Q: The target is a Trm112 family protein from Pseudomonadota, and the binder is an antibody Fv.
Target sequence: MDTKHLDMIVCPVTKSPLQHLDSERLAQMNTAIDAGGVHNHAEQSVSESLGEALVTHDGRVIYPIVDGIPILLEEESIDWNQIVE
Starting heavy and light chains, each numbered sequentially from its own first residue: VH: QVQLVQSGAEVKETGESLNISCKVSGNSFTYNWISWVRQMPGNGLEWMGRILPGNSATNYRPSFQGHVTISADKSTSTAYLQWRSLKASDTAMYYCARIDWEIDPETYTLTIYAIWGQGTMVTVSS VL: EIVMTQSPLTLPVTPGAPASISCRSSQSIKEIGGLIFLDWYLQKPGQSPQLLIYLASNRVSGVPDRFSGSGSGTDFTLKISRVEAEDVGVYYCMQIGRGPDFGQGTRLEIK

Folding the sequences together gives this model.
Amino acid sequence: MDTKHLDMIVCPVTKSPLQHLDSERLAQMNTAIDAGGVHNHAEQSVSESLGEALVTHDGRVIYPIVDGIPILLEEESIDWNQIVE
Amino acid sequence: QVQLVQSGAEVKETGESLNISCKVSGNSFTYNWISWVRQMPGNGLEWMGRILPGNSATNYRPSFQGHVTISADKSTSTAYLQWRSLKASDTAMYYCARIDWEIDPETYTLTIYAIWGQGTMVTVSS
Amino acid sequence: EIVMTQSPLTLPVTPGAPASISCRSSQSIKEIGGLIFLDWYLQKPGQSPQLLIYLASNRVSGVPDRFSGSGSGTDFTLKISRVEAEDVGVYYCMQIGRGPDFGQGTRLEIK
């Protein structure tokens, strides 16, 4: 059973609250991923479109969700500035 | 604890509609995908599709797209699998299932739990 | 859609003997951050499936340590070090990271 604080997902680095990335921004990110210019924090190329993602409240740090499971690892995070430079 | 309780067995005829249900009790309904899985008599498990109740997003296996509809009602914490017109080949056991996860707030270690309904037997005669 | 091929399809085992079940996928299984998106289920006779191993190698709480999972890429194995009568059932591998797909199942039987 999930506890109340486990339902309040925060960024593992900044401890800032996370929220679902809205559909418009997800589409922008996927367009950039398809174009081949997106890298995660570990400097690995992000090559697959995302079905869901979480984002920090300030809109800067994105974490993938894979089949409903949040990947809350700094090395897999994506900096939004790559998308909207 | 979280439980998934499915509606009772159904005996139907070809061409009839059907709606079977999966009620979630014990915690939040909105944030976890609920899947439907088919098991035809004497056969293995076959994933059909899923829904995220909070926004009603759905994914379907292509072979089931257009044949079934998956929906959810947040007010009753219930997911549904629906047919507009049953075929004899729809005779099967149907399960709903949900994956829950926990993340340790200190280590961010991921733990996965699976919760399955008891199954709903659907028999379709011609 | 990923084809998951299990072998053997039927596995008769003497009680106390080891068992090994292979699962091969038509494509590499999703892996991100060291997490390998492949699960193992057991369906005992007359019961709903139950998760046994998640993310290739992690036992669900309460699953005996005689069960172990391993593998990466396209080749995965479930091992039972000493089969007991309560282990009878059908074992399924399942990839989950690219829209779920089950293997066809391996029926473990006591001979």
The structures and binding effects discussed here are all computed rather than measured, so experiments could show something different. The first variant is heavy-chain G26F, in CDR-H1. What does it do?

A: This mutation is predicted to destabilize the complex by a large margin, so the starting design stays the best design so far. Heavy-chain Gly26 has no lasting contact with the target, and with Phe26 the model no longer places the binder reliably. No lost contact explains the drop. One possibility is that a bulky aromatic side chain disturbs a loop that had only a hydrogen there.

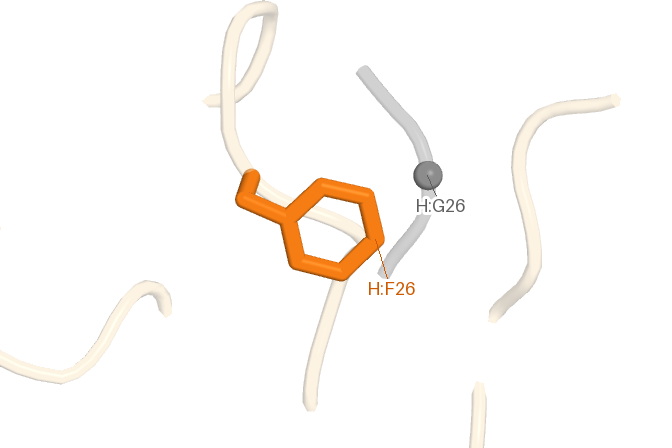
Heavy-chain G26F laid onto the earlier design's pose, with the old side chain in gray, the new one in orange and no target residue close enough to be drawn. These views use one predicted model apiece and draw its polar contacts as dashes; the text follows the consensus of the predictions, so the two can differ.

Q: Next is light-chain R98Y, in CDR-L3. Arg98 forms a salt bridge with the target's Glu48. What happens when it becomes tyrosine?

A: Almost nothing: R98Y is expected to leave affinity about where it was, and it is not carried forward. The salt bridge disappears, as it must when a positive charge is replaced by a neutral ring, and Tyr98 finds no steady partner on the target. Light-chain Ile32 also stops packing against the target's Ile71. Since the prediction hardly moves, the salt bridge to Glu48 probably contributes little in this model.

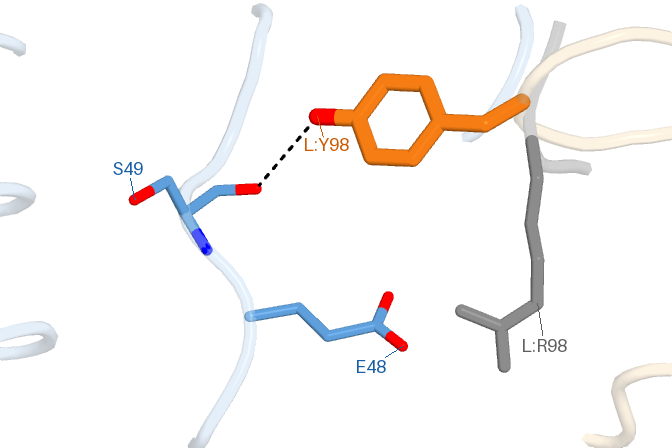
Light-chain R98Y beside the target's Glu48 and Ser49.

Q: Light-chain I32V is a small change in CDR-L1. Ile32 packs against the target's Pro64, Val66, Ile71 and Glu76. How does valine compare?

A: I32V is expected to be a stronger binder, and it becomes the best design so far. The contacts alone would not suggest this. Val32 keeps its packing on Ile71 but loses the rest, and the pose shifts. Heavy-chain Tyr108 no longer packs on the target's Pro12, and the backbone hydrogen bond from light-chain Gly33 to Glu76 is gone. Valine is still nonpolar but slightly smaller, so it may let the binder settle differently; the listed contacts do not show why that helps.

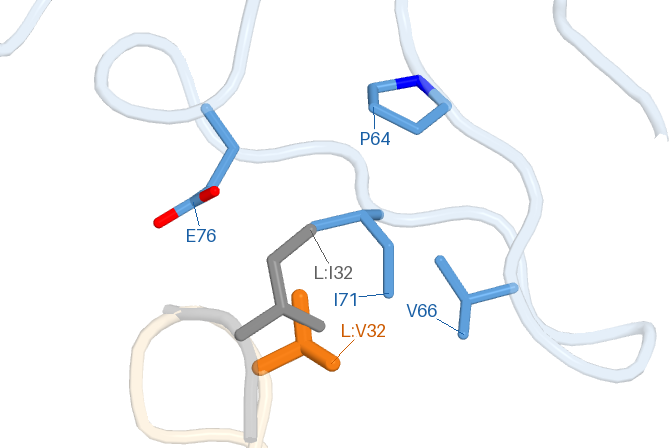
Light-chain I32V with the target's Pro64, Val66, Ile71 and Glu76.

Q: With Val32 in place, light-chain F37H changes another CDR-L1 residue. Phe37 lies against the target's Val66, Asp67, Ile69 and Ile71. What does histidine do there?

A: It is computed to be strongly unfavorable, and Phe37 is retained. The model finds no dependable placement for the histidine variant, so its new contacts cannot be read. The old ones offer a clue: Phe37 covers a largely nonpolar patch, and histidine is smaller and more polar, which probably makes it a poorer cover.

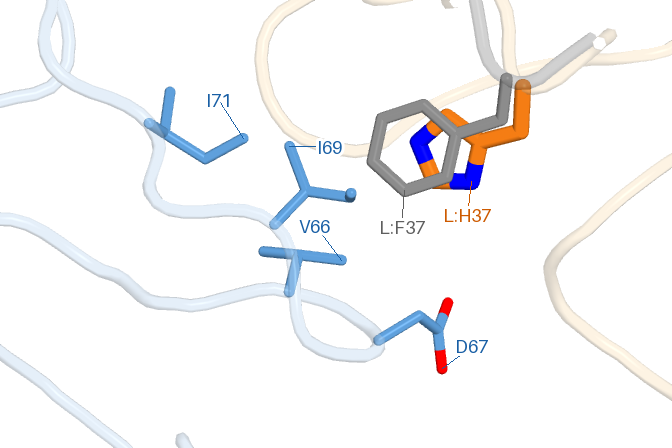
Light-chain F37H laid onto the earlier design's pose, with the target's Val66, Asp67, Ile69 and Ile71.

Q: The same position can also take a charge. What about light-chain F37K, given that the target's Asp67 is nearby?

A: F37K is expected to be a weaker binder than the best design so far, though the loss is less severe than with histidine. Lys37 does form a salt bridge with Asp67, but the packing on Val66, Ile69 and Ile71 is gone and the binder adopts a different pose. The likely reading is that one charge pair does not make up for the lost nonpolar contact.

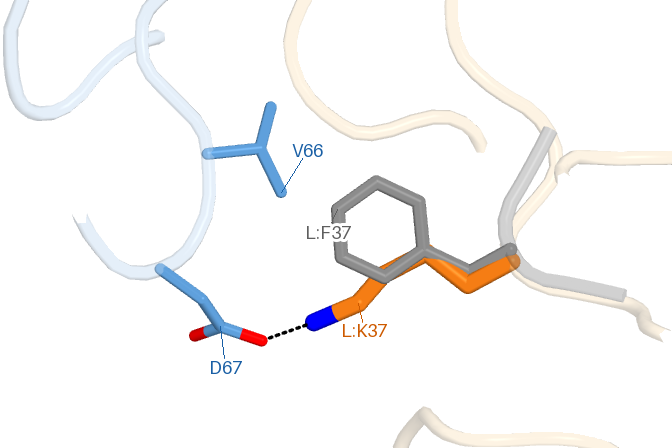
Light-chain F37K, with the old binder laid onto the new pose, beside the target's Val66 and Asp67.

Q: Heavy-chain E102Y is in CDR-H3. Glu102 has no steady contact with the target. What does tyrosine bring?

A: This mutation is predicted to stabilize the complex, and it joins light-chain I32V in the best design so far. Tyr102 packs on the target's Leu6, a contact that suits an aromatic ring better than a charged glutamate. The pose shifts as well. Heavy-chain Asn27 now hydrogen-bonds to and packs on Asp7, while heavy-chain Arg50 swaps its salt bridge with Asp67 for a hydrogen bond to that residue's backbone. Some packing is lost: Tyr108 leaves Val10 and Leu110 leaves Pro70.

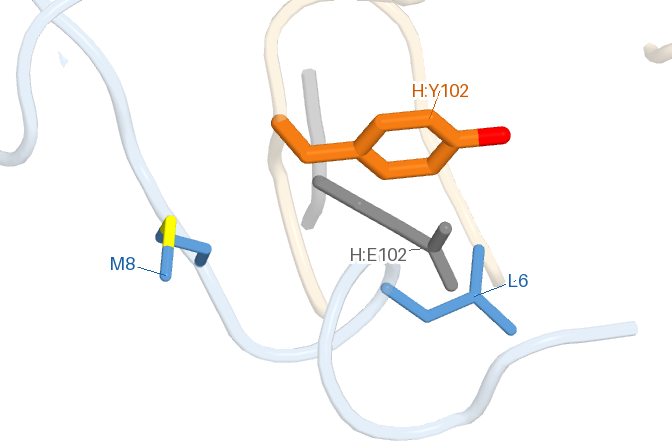
Heavy-chain E102Y with the target's Leu6 and Met8.

Q: Further along CDR-H3, heavy-chain Y113E puts a negative charge where a tyrosine was. Does it matter?

A: Yes, Y113E is expected to reduce affinity, so Tyr113 stays. Neither Tyr113 nor Glu113 makes a steady contact with the target, and no other contact change is seen. The contacts therefore leave the loss unexplained.

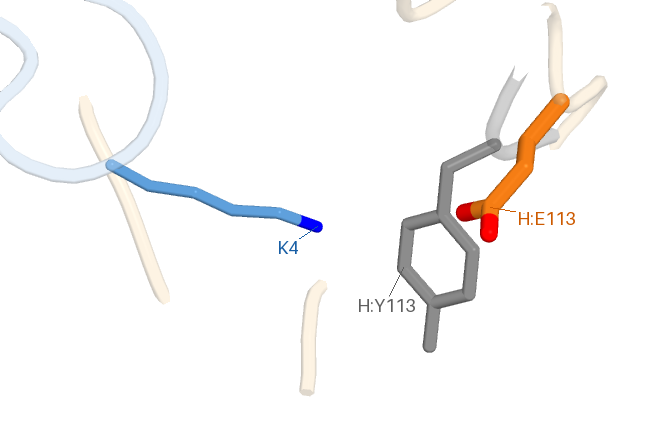
Heavy-chain Y113E with the target's Lys4.

Q: The next variant combines three mutations: heavy-chain G26R + heavy-chain L110I + light-chain V32L. They fall in CDR-H1, CDR-H3 and CDR-L1. What is the combined effect?

A: The combination is computed to be highly unfavorable, and none of it is kept. Arg26 finds no steady partner. Ile110 packs on the target's Ile69, where Leu110 had packed on Leu72. Leu32 actually touches more of the target than Val32 did, reaching Pro64 and Glu76 as well as Ile71. Meanwhile, the pose shifts, heavy-chain Asn27 loses Asp7 and heavy-chain Tyr31 loses His20. Because the mutations came together, the drop cannot be pinned on any one of them.

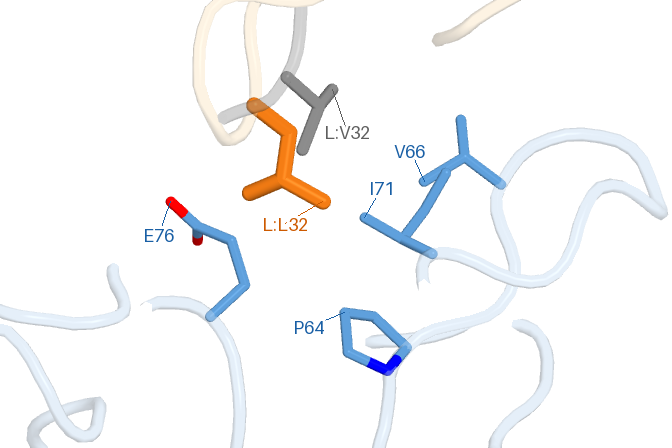
Light-chain V32L from the triple variant, with the target's Pro64, Val66, Ile71 and Glu76.

Q: Back to single changes: heavy-chain N32Y, in CDR-H1. Asn32 makes no steady contact with the target. Is there room for a tyrosine?

A: Apparently not, since N32Y is expected to be a far weaker binder and Asn32 remains. The model cannot settle on a placement for the variant, so there are no reliable new contacts to compare. Tyrosine is much larger than asparagine, and its bulk may be hard to accommodate here, but that is only an inference.

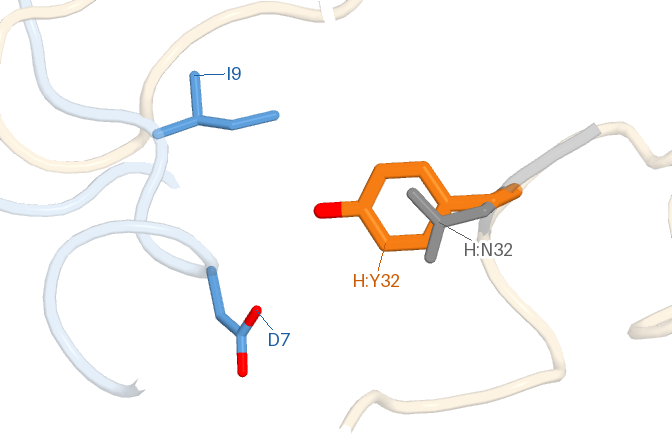
Heavy-chain N32Y laid onto the earlier design's pose, with the target's Asp7 and Ile9.

Q: Light-chain R98K returns to CDR-L3. In the best design so far, the backbone of Arg98 hydrogen-bonds to the target's Asp67. Does lysine change that?

A: No, and predicted affinity is essentially unchanged too, so Arg98 stays by default. Lys98 makes the same hydrogen bond to Asp67. This fits the chemistry, because the bond comes from the binder's backbone, and the swap keeps the positive charge.

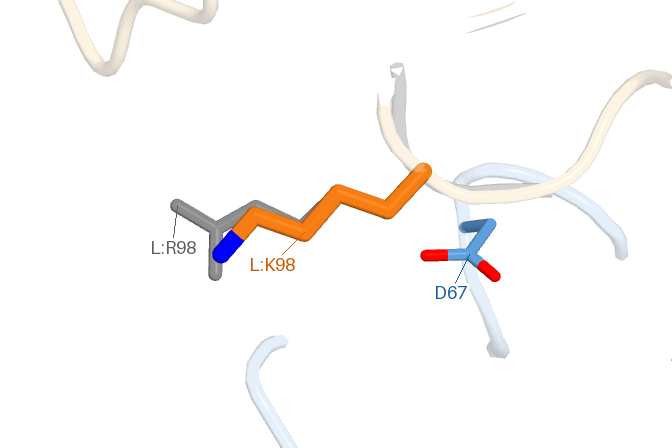
Light-chain R98K beside the target's Asp67.

Q: Heavy-chain Y31N replaces an aromatic residue in CDR-H1 that packs on the target's His20. What does asparagine do?

A: Y31N is predicted to destabilize the complex, and Tyr31 is kept. Asn31 still packs on His20, but it is smaller and has no aromatic ring, so it probably offers a weaker contact. Other changes run both ways. Heavy-chain Arg50 regains its salt bridge with Asp67, and Trp101 reaches Ile9 and Leu54. Against that, Trp101 leaves Ile69, Leu110 leaves Leu72 and Asn27 no longer packs on Asp7.

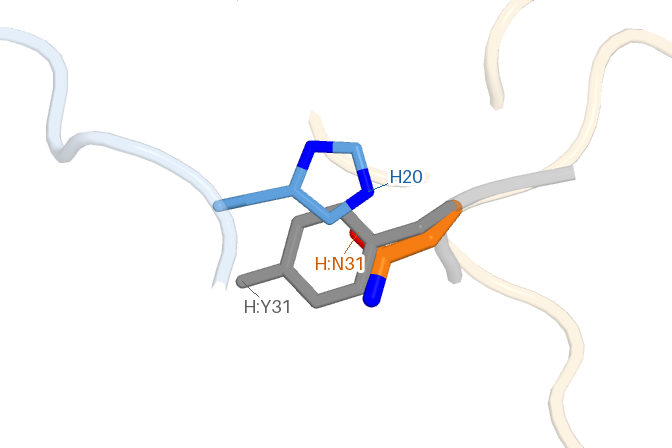
Heavy-chain Y31N with the target's His20.

Q: Heavy-chain L52Y is in CDR-H2, where the binder's Leu52 packs on the target's Glu52. Tyrosine could add a polar contact. Does it?

A: It does, yet L52Y is computed to be unfavorable, and Leu52 stays. Tyr52 both packs on and hydrogen-bonds to the target's Glu52. With the shifted pose, heavy-chain Arg50 forms a salt bridge with Asp67 in place of its hydrogen bond to the backbone there, Trp101 gains Leu54 and Leu110 gains Pro70. Asn27, however, loses its contacts with Asp7. The larger side chain may force that shift, but the contacts do not settle why the balance is negative.

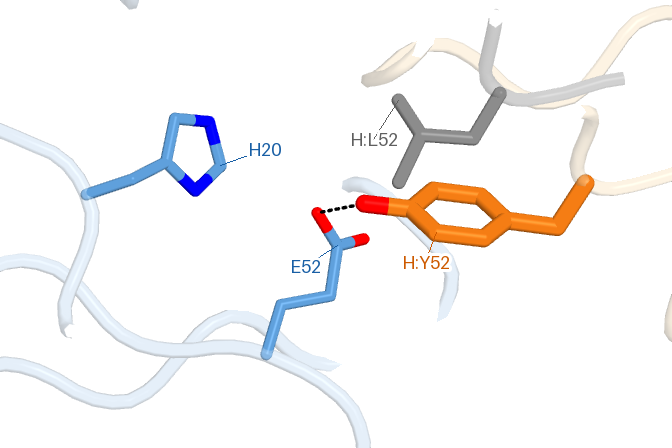
Heavy-chain L52Y with the target's His20 and Glu52.

Q: Light-chain G97R places a positive charge in CDR-L3, close to the target's Asp67. Does a salt bridge form?

A: No, and the variant is expected to be a weaker binder, so Gly97 stays. Arg97 only grazes Asp67, much as Gly97 did, so the new charge gains no clear partner. The pose shifts, and heavy-chain Arg50 takes up a salt bridge with Asp67 instead of its hydrogen bond to the backbone. Tyr108 gains Val10 and Leu110 gains Pro70, while Trp101 loses Ile69 and Asn27 stops packing on Asp7. A long charged side chain in place of glycine may simply be hard to fit.

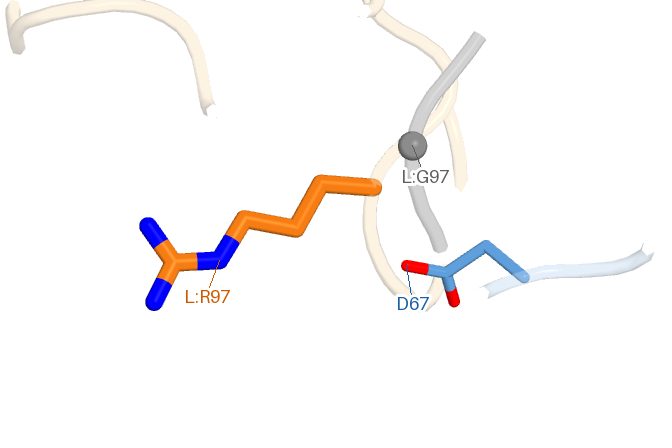
Light-chain G97R beside the target's Asp67.

Q: Now three CDR-H3 mutations together: heavy-chain I99L + W101I + T111I. Of these positions, only Trp101 has steady contacts, with the target's Ile69 and Pro70. What do they do as a group?

A: As a group they are expected to enhance affinity, and all three join the best design so far. Ile101 keeps the packing on Ile69 and Pro70, consistent with a nonpolar side chain on a nonpolar surface. Leu99 and Ile111 make no steady contact. In the shifted pose, heavy-chain Tyr31 packs on Met1 and Thr3 and shares a backbone-to-backbone hydrogen bond with Met1. Asn27 loses Asp7, and Arg50 loses its hydrogen bond to the backbone of Asp67. Which mutation matters most cannot be told from this variant.

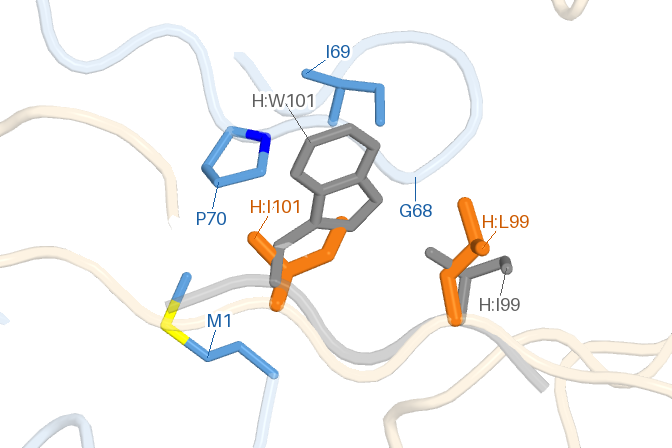
Heavy-chain W101I and I99L, with the old binder laid onto the new pose, near the target's Met1, Gly68, Ile69 and Pro70.

Q: Heavy-chain Y108G is also in CDR-H3. Tyr108 packs on the target's Pro12 and Leu72 and hydrogen-bonds to the backbone of Val10. What if the side chain is removed?

A: Y108G is predicted to weaken binding severely, so Tyr108 remains. Gly108 has little more than a glancing contact with Lys15. Losing both the aromatic surface and the polar group of tyrosine probably accounts for much of the drop. Heavy-chain Tyr31 also loses its contacts with Met1 and Thr3. Light-chain Leu35 and Phe37 gain packing on Ile71, evidently without compensating.

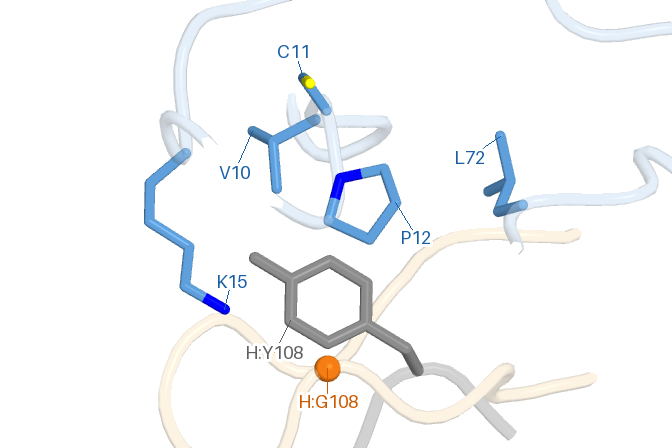
Heavy-chain Y108G with the target's Val10, Cys11, Pro12, Lys15 and Leu72.

Q: Which design is the overall best, and how does it compare with the start?

A: It is the design carrying light-chain I32V and heavy-chain E102Y + I99L + W101I + T111I. It is expected to be a far stronger binder than the starting design, and its interface is modelled with confidence.
Final heavy and light chains: VH: QVQLVQSGAEVKETGESLNISCKVSGNSFTYNWISWVRQMPGNGLEWMGRILPGNSATNYRPSFQGHVTISADKSTSTAYLQWRSLKASDTAMYYCARLDIYIDPETYTLIIYAIWGQGTMVTVSS VL: EIVMTQSPLTLPVTPGAPASISCRSSQSIKEVGGLIFLDWYLQKPGQSPQLLIYLASNRVSGVPDRFSGSGSGTDFTLKISRVEAEDVGVYYCMQIGRGPDFGQGTRLEIK

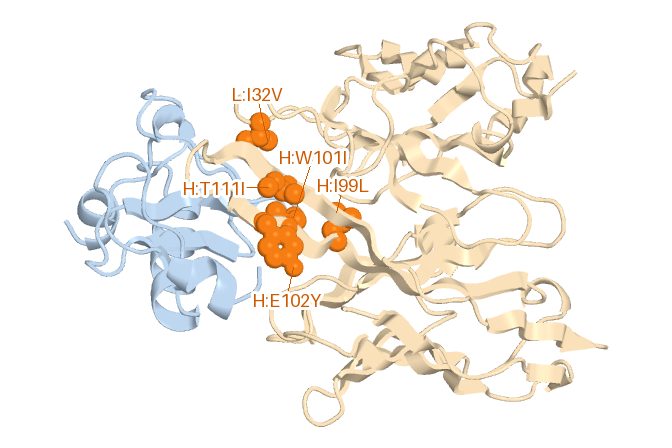
The whole final complex, with the target in pale blue, the binder in pale orange and the side chains that differ from the start as orange spheres.

Q: What, then, does this target want from a binder?

A: Above all, the predictions favor nonpolar and aromatic side chains over the target's exposed greasy surface, which includes Ile69, Pro70, Ile71 and Leu72. Light-chain position 37 wants phenylalanine; histidine and lysine both fare worse. Heavy-chain position 108 wants tyrosine, which combines packing with a hydrogen bond. Position 101 accepts isoleucine, though its own share of the gain is unknown. Heavy-chain Ile103 and Leu110 also pack in this region, but Ile103 is untested and Leu110 was changed only within a combination.

Around the edges, heavy-chain position 102 favors tyrosine over glutamate, position 31 favors tyrosine over asparagine, and position 52 favors leucine over tyrosine. At light-chain position 32, valine is preferred to isoleucine; leucine appeared only in a poor combination, so its own effect is uncertain.

Charge plays a supporting part. In the final model, heavy-chain Arg50 and light-chain Lys30 both form salt bridges with Asp67, which suits their positive charge, although neither was tested. Extra positive charge nearby is no sure gain, as light-chain F37K and G97R show. Light-chain position 98 tolerates arginine, lysine or tyrosine.

What to avoid is trading nonpolar cover for a single polar contact, or putting bulk at heavy-chain positions 26 and 32. Phenylalanine at 26 and tyrosine at 32 are each predicted to be very costly, while arginine at 26 was seen only in combination. Heavy-chain Tyr113 is also best left alone in place of glutamate, even though it touches nothing steadily. More contacts do not guarantee a better prediction: light-chain I32V gives some up and still comes out ahead.